Client: A tryptophan sits beside an isoleucine on a helix of my target, the catalytic region of a lytic transglycosylase from Desulfuromonadia. What does a minibinder need at that site?

The target sequence is: MTFKCTFIFVLTIAVMAQGNNAHAYCFEEAGQLYGINPLVLRSIAGVESGNKPDAVGKNTNGSYDVGLMQINTIWKSTLGPERWKHLGDACYNTKTGAWILAACISKYGYNWRAVGCYNSQTPEKSEIYAKKVFEKLERLKNGKEPQPLDKDMEAVLTAHVEEIVAAKQEGRKLPKKKVLKFIPYTRLPKAKLHQPPPAPVGEPSAPVPVPWQ

The 72-residue starting binder is: LRFRDDDDAVDMLEALLEGDWDDEDVEGLVEALLTMLIKSGKIKKLSKEFIAKLKRKYGRIFMRVVNNLKNQ

A model of the two together, with the target as the first chain:
Amino acid sequence: MTFKCTFIFVLTIAVMAQGNNAHAYCFEEAGQLYGINPLVLRSIAGVESGNKPDAVGKNTNGSYDVGLMQINTIWKSTLGPERWKHLGDACYNTKTGAWILAACISKYGYNWRAVGCYNSQTPEKSEIYAKKVFEKLERLKNGKEPQPLDKDMEAVLTAHVEEIVAAKQEGRKLPKKKVLKFIPYTRLPKAKLHQPPPAPVGEPSAPVPVPWQ
Amino acid sequence: LRFRDDDDAVDMLEALLEGDWDDEDVEGLVEALLTMLIKSGKIKKLSKEFIAKLKRKYGRIFMRVVNNLKNQ
Repeated sequence: MTFKCTFIFVLTIAVMAQGNNAHAYCFEEAGQLYGINPLVLRSIAGVESGNKPDAVGKNTNGSYDVGLMQINTIWKSTLGPERWKHLGDACYNTKTGAWILAACISKYGYNWRAVGCYNSQTPEKSEIYAKKVFEKLERLKNGKEPQPLDKDMEAVLTAHVEEIVAAKQEGRKLPKKKVLKFIPYTRLPKAKLHQPPPAPVGEPSAPVPVPWQ
Repeated sequence: LRFRDDDDAVDMLEALLEGDWDDEDVEGLVEALLTMLIKSGKIKKLSKEFIAKLKRKYGRIFMRVVNNLKNQ
């Protein structure tokens, strides 16, 4: 009876702590900083890390993906040491992920092609990723169990990938396409889309979760 | 962005070569991508046309990475 009560108490605390951490992840603040709907950022975090700010993914090329938004260690020299040391902080990790997505939005427009760009420049990988994020976003909007991708949206995403692949194979210039426009649009001045988020003042609240340096 | 393998790194370099970014904004990323591809030997397998584009746009970074790796 004593051991069972102890386990129940620990489980209850863990569940409550997970619920409260969503506010500390700065999805709204990061979205405002880069003109991105916070639900898109939350959806990416869900796909990338399952909302776990200490997540680490090892890659075959020896690099790592760190934190809530799975920021690759290849960004370390671009960010510099003062920014990088904060990537274990969930809020700063979210802002950095939003900055990376803003670079994609600069290239492809505010659409699902840009979301796919967060994962890969390869059209096929990009499409698969955009579908995962879209499914996560729909679950968050509805507050329901996971739902399959809408057939109309799946067809639109698939047609875009097929046209990109066909044009590349045939050596054609990519045609102008209707971009997917179901993400609400908010835009910041272009000059700020190319700057990483300012380094936080003070010492990082959590270490960067990498095995070695 | 995930850089799981050298193909992801090549795809990113291609995107940077096509993009309209200030060199100062992407210098660190280009340096890291080139370092990865040189260390893995992938750079030797890229087309002459691709290497020529890299040298035209990022030649100073390319040479800096080569020199840094020789001194390690």

Consultant: Every structure and every verdict on binding here comes from computation, not from experiment. Each design is compared with the template, meaning the best design so far, which at the outset is your starting binder.

Client: Take R2M. The binder's Arg2, in its N-terminal loop, forms salt bridges with the target's Glu48 and Asp65.

Consultant: The modelled interface improves greatly, and R2M enters the template. Met2 lies against the target's Ile71, Asn72, Ile100 and Tyr118, with a backbone hydrogen bond to Tyr118, while the binder's Arg4 takes over the salt bridges. The loop probably gains by dividing the work: flexible, nonpolar methionine fills a largely hydrophobic patch, and the acids still have a partner.

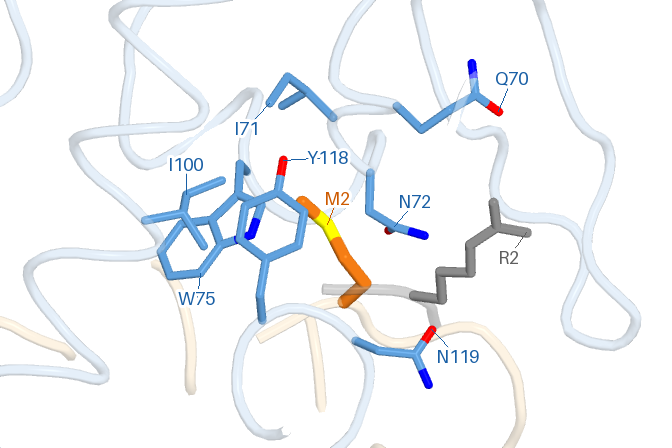
R2M, with the old side chain gray, the new one orange and target residues blue, including Ile71, Asn72, Ile100 and Tyr118. These views use one predicted model apiece and draw its polar contacts as dashes; the text goes by what most predictions agree on, which may be fewer bonds.

Client: What about L33D? Leu33, on the binder's second helix, rests against the target's Ile74.

Consultant: The interface deteriorates sharply, and the binder has no reliable predicted placement. Aspartate likely fails because it removes a hydrophobic contact and puts a charge against a side chain that cannot compensate for the water it loses.

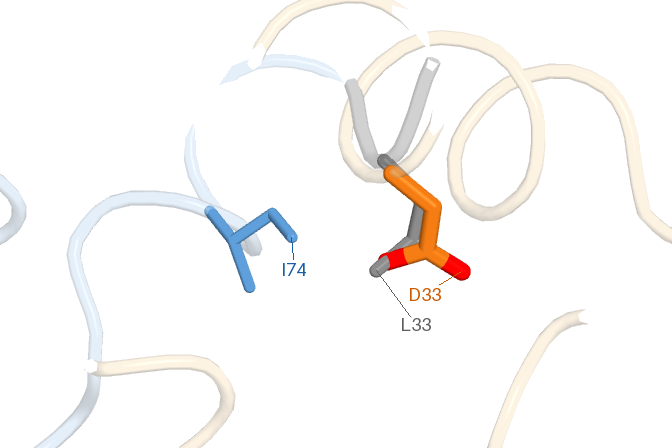
L33D overlaid on the template's pose, beside target Ile74.

Client: And G19A/W21D/A32L? In the binder, loop residue Gly19 grazes target Lys190, nearby Trp21 contacts target Ala191, and Ala32 on the second helix meets target Ile74.

Consultant: This brings a large deterioration, with no trustworthy model of the complex. Losing the aromatic ring, restricting the loop or crowding Ile74 could each contribute, but this design cannot separate them.

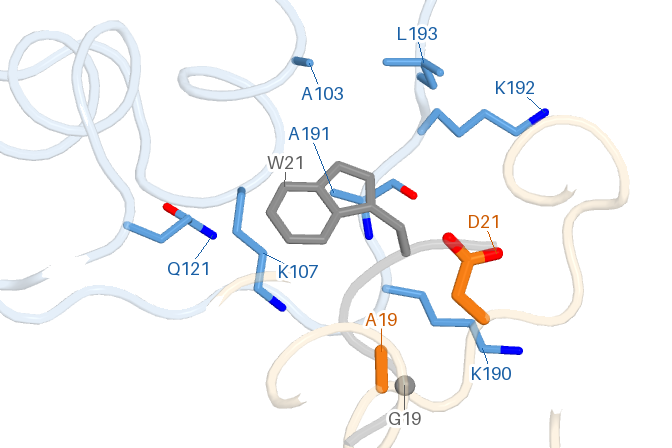
W21D and G19A overlaid on the template's pose, near target Ala103, Lys107, Lys190 and Ala191.

Client: Consider L1M/R4L/M36L. Binder Leu1 touches target Trp75, Cys104, Cys117 and Gln121. Binder Arg4 has its salt bridges and a hydrogen bond to target Asn119, and Met36, on the binder's second helix, lies against target Asn61 and Ile74.

Consultant: The modelled interface deteriorates severely, leaving the binding position uncertain. Leucine cannot replace arginine's charge, which makes R4L a suspect, though the other mutations change side-chain shape and may share the blame.

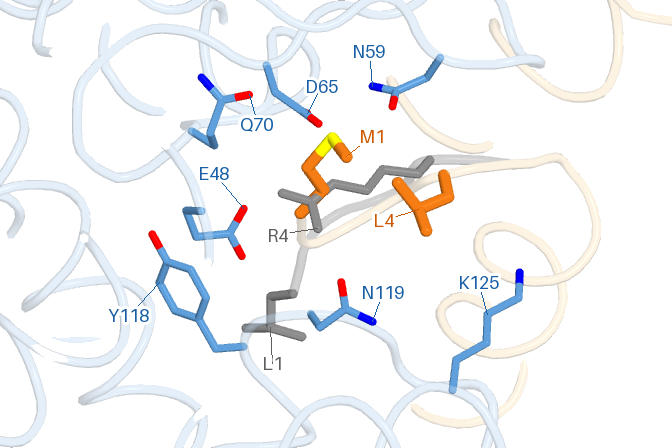
L1M and R4L overlaid on the template's pose, with target Glu48, Asp65, Tyr118 and Asn119.

Client: How does D25V fare? Asp25, in the loop before the binder's second helix, touches target Leu193 and hydrogen-bonds to its backbone.

Consultant: The modelled interface improves, so the template now carries R2M/D25V. Val25 contacts target Trp75, a suitable partner for a nonpolar side chain. The loop's other contacts shift too: binder Gly19 and Trp21 reach target Lys107 and Tyr108 respectively, while binder Asp20 loses its salt bridge to Lys107. The benefit may owe as much to that rearrangement as to valine itself.

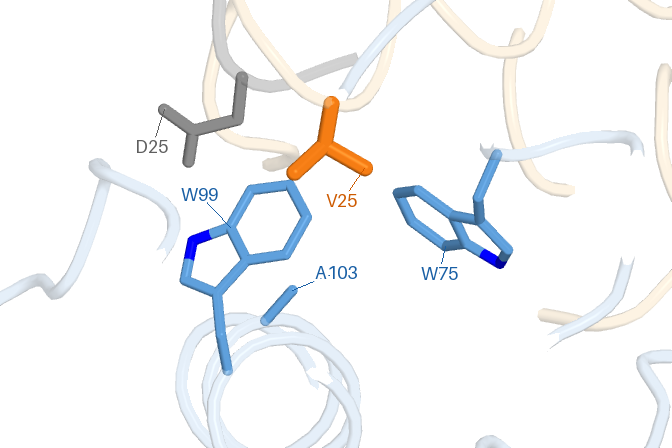
D25V, with the earlier binder overlaid on the new pose, near target Trp75, Trp99 and Ala103.

Client: What happens with A15K? Ala15, on the binder's first helix, sits against target Gln121.

Consultant: Here the modelled interface deteriorates. Lys15 still touches Gln121, but its positive charge comes close to the target's Arg113. Repulsion in this particular pose is a plausible cause.

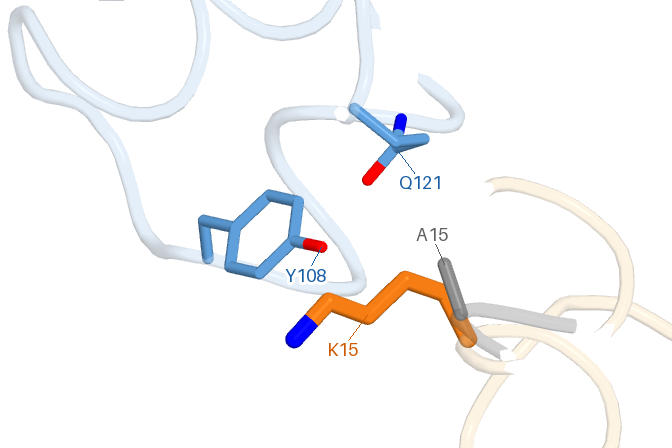
A15K with target Tyr108 and Gln121.

Client: And L1P/R4I/W21D? In this template, binder Leu1 only brushes target Trp75, Tyr118 and Asn119. Binder Arg4 contacts target Asn59, Thr60 and Asn119, and binder Trp21 lies against target Lys107, Tyr108 and Cys117.

Consultant: The deterioration is large, and the prediction settles on no dependable arrangement. Proline constrains the backbone, isoleucine removes a charged hydrogen-bond donor, and aspartate removes a broad ring. Any of these might matter.

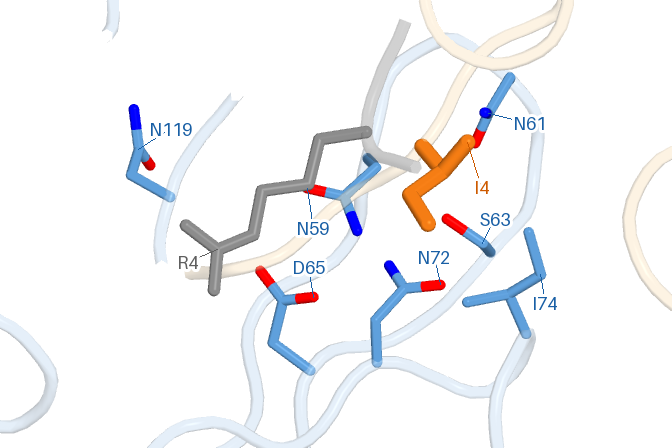
R4I overlaid on the template's pose, among target Asn59, Asn61, Asp65 and Asn119.

Client: Then what does W21D do alone, starting from those same tryptophan contacts?

Consultant: By itself it makes the modelled interface deteriorate drastically, again without a credible pose. A short acid presumably cannot cover the surface that the indole ring does. This mutation could account for both combinations that contain it, although that does not clear their other mutations.

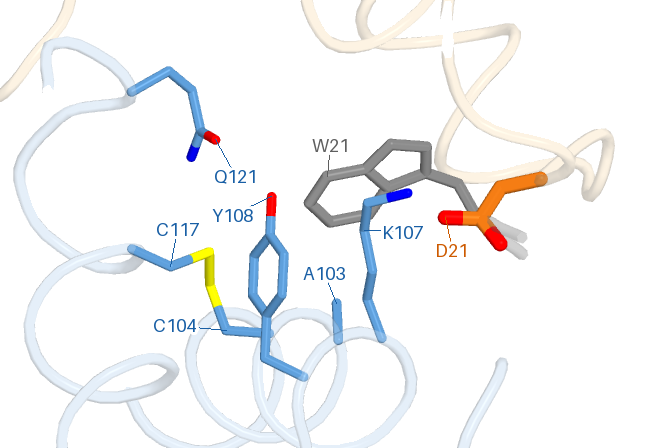
W21D overlaid on the template's pose, near target Lys107, Tyr108 and Cys117.

Client: What of G28P? Gly28, on the binder's second helix, makes only glancing contact with target Thr78.

Consultant: The modelled interface deteriorates markedly. Pro28 presses against target Ser77 and Thr78, but binder Gly19 and Trp21 lose hold of target Lys107, and binder Phe3 loses a backbone hydrogen bond to target Asn72. The rigid ring may shift the helix, adding local contact at a cost elsewhere.

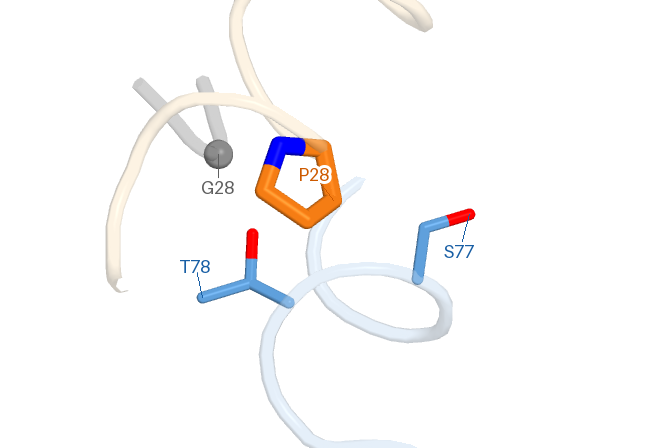
G28P beside target Ser77 and Thr78.

Client: How about R4I alone? Binder Arg4 lies along target Asn59, hydrogen-bonds to Asn119 and has a backbone hydrogen bond with Thr60.

Consultant: It makes the modelled interface deteriorate, though less than L1P/R4I/W21D does. Ile4 keeps backbone bonding to Thr60 but loses the Asn59 and Asn119 contacts. A branched hydrocarbon seems poorly suited to this polar, acidic part of the target.

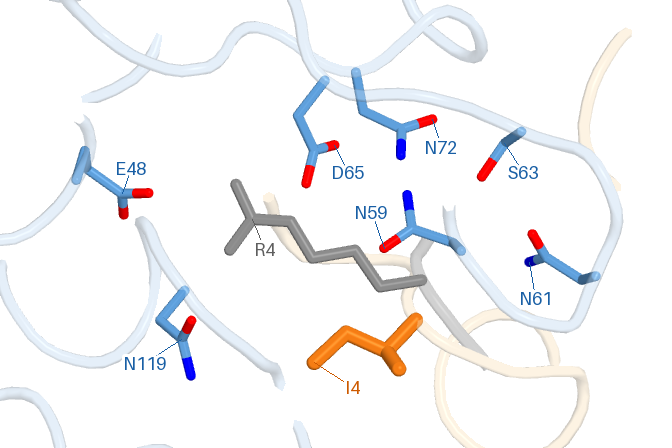
R4I among target Glu48, Asn59, Asp65 and Asn119.

Client: And D20Y? Binder Asp20, in the loop after the first helix, is only just in reach of target Lys107 and Lys176.

Consultant: A steep deterioration of the modelled interface follows. Tyr20 settles against Lys107, while binder Gly19 loses its hydrogen bond there and binder Trp21 trades target Lys107 and Tyr108 for Ala103. The new ring appears to displace its neighbours, and it also removes a charge that complements lysine.

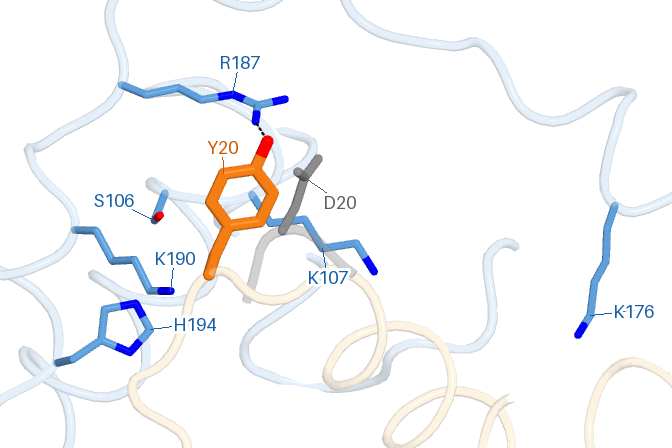
D20Y with target residues including Ser106, Lys107 and Lys176.

Client: What about A15K/V25D/A32S? The binder's Ala15, Val25 and Ala32 touch the target's Gln121, Trp75 and Ile74, respectively.

Consultant: With these together the modelled interface improves, and the template becomes R2M/A15K/A32S, with Asp25 restored. Lys15 contacts Gln121, Asp25 skims target Leu193, and Ser32 stays against Ile74 while hydrogen-bonding to its backbone. Binder Leu1 also gains contacts with target Ile100, Asn119 and Gln121.

Serine's small hydroxyl is a tempting explanation, since A15K alone is unfavourable and V25D undoes an earlier gain. But no design isolates A32S, and the mutations may depend on one another.

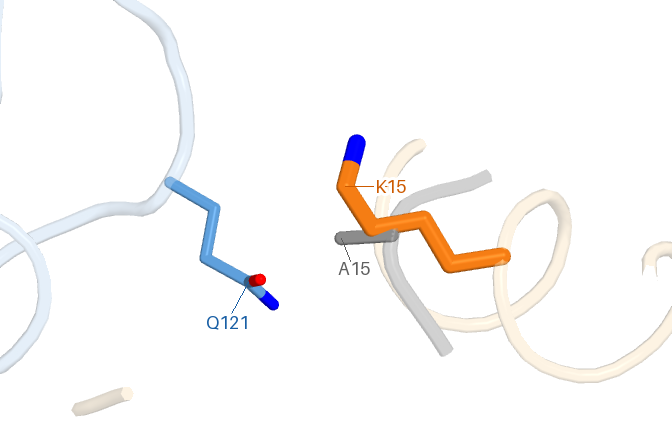
A15K beside target Gln121.

Client: How does A9V do? Ala9, on the binder's first helix, has no consistent contact with the target.

Consultant: The modelled interface deteriorates heavily. Val9 scarcely reaches target Asn61, and binder Leu1 loses its contacts with target Trp75 and Ile100. The local contacts don't explain this, although extra bulk might disturb how the N-terminal loop sits.

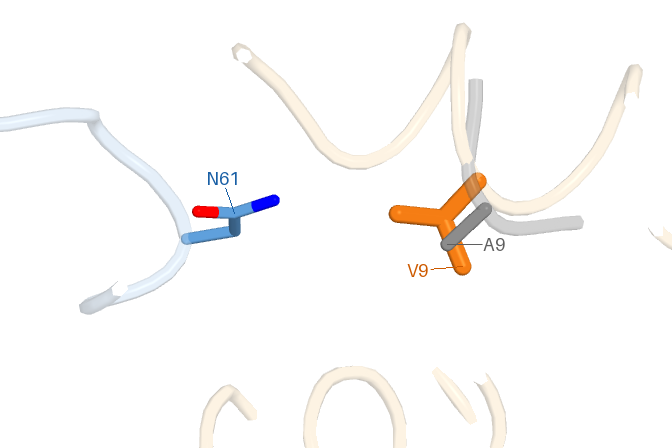
A9V near target Asn61.

Client: And F62Y? Phe62, on the binder's third helix, also makes no lasting target contact.

Consultant: The modelled interface is essentially unchanged, and the template keeps Phe62. Tyr62 does not engage the target either, so its added hydroxyl probably has little bearing on the site.

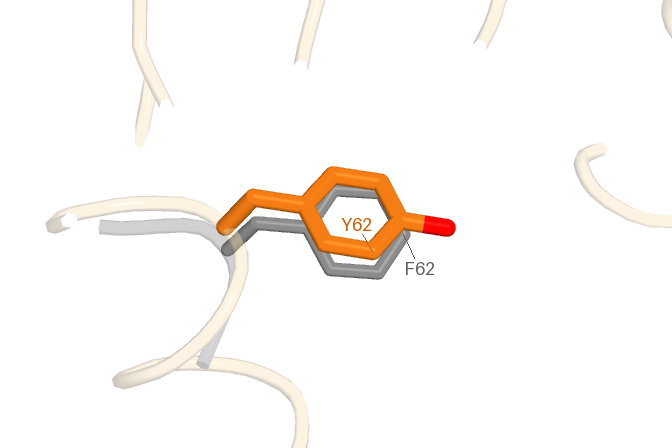
F62Y, with no target residue close enough to draw.

Client: What does F3S do? Binder Phe3 lies against target Ile74 and Trp75, with a backbone hydrogen bond to Asn61.

Consultant: The interface deteriorates greatly, to the point that no convincing complex is predicted. Serine could still offer the backbone bond, so the likely loss is the aromatic ring covering those hydrophobic side chains.

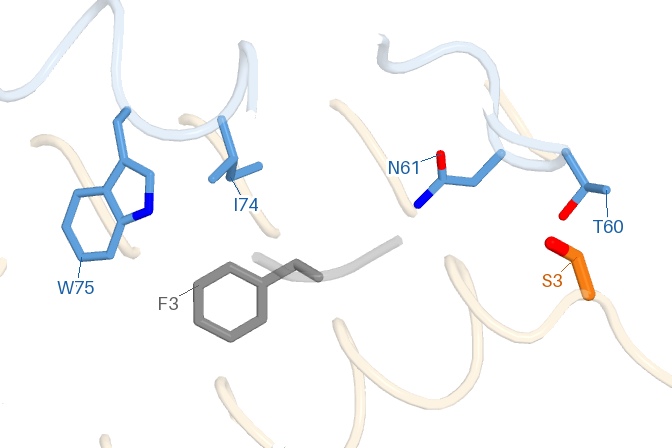
F3S overlaid on the template's pose, with target Thr60, Asn61, Ile74 and Trp75.

Client: Which design ranks highest overall?

Consultant: R2M/A15K/A32S, whose interface is predicted with confidence and is greatly improved over the start.

Its sequence is: LMFRDDDDAVDMLEKLLEGDWDDEDVEGLVESLLTMLIKSGKIKKLSKEFIAKLKRKYGRIFMRVVNNLKNQ

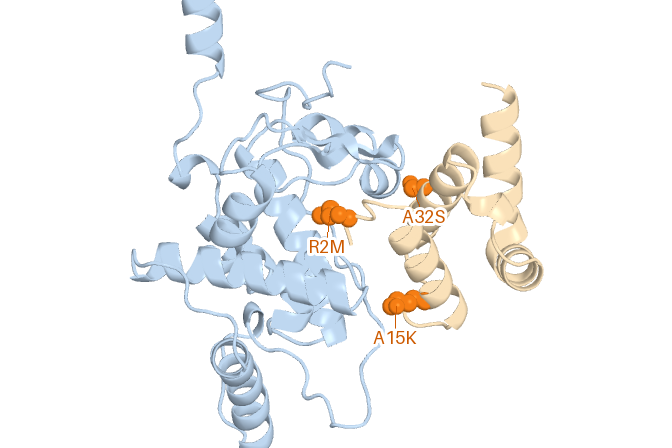
The whole final complex, with the target pale blue, the binder pale orange and the side chains that differ from the start as orange spheres.

Client: So what does this target want from a binder?

Consultant: The predictions favor an N-terminal loop with hydrophobic side chains followed by a positive charge. Binder Leu1, Met2 and Phe3 cover the target surface around Ile74, Trp75, Ile100 and Tyr118, while binder Arg4 pairs with target Glu48 and Asp65. They also favor a large aromatic at binder position 21, although its partners vary between poses.

On the binder's second helix, nonpolar Leu29, Leu33 and Met36 gather around target Ile74, with a small residue at position 32, serine in the best design. In that model, binder acids meet target lysines: Asp5 and Asp8 pair with Lys125, and Asp20 with Lys107.

The predictions argue against aspartate at binder positions 21 and 33, serine at 3, isoleucine at 4, proline at 28, and added bulk at 9 or 20. Positions 15 and 25 appear to depend on context, so mutations there are best judged together with the rest of the design.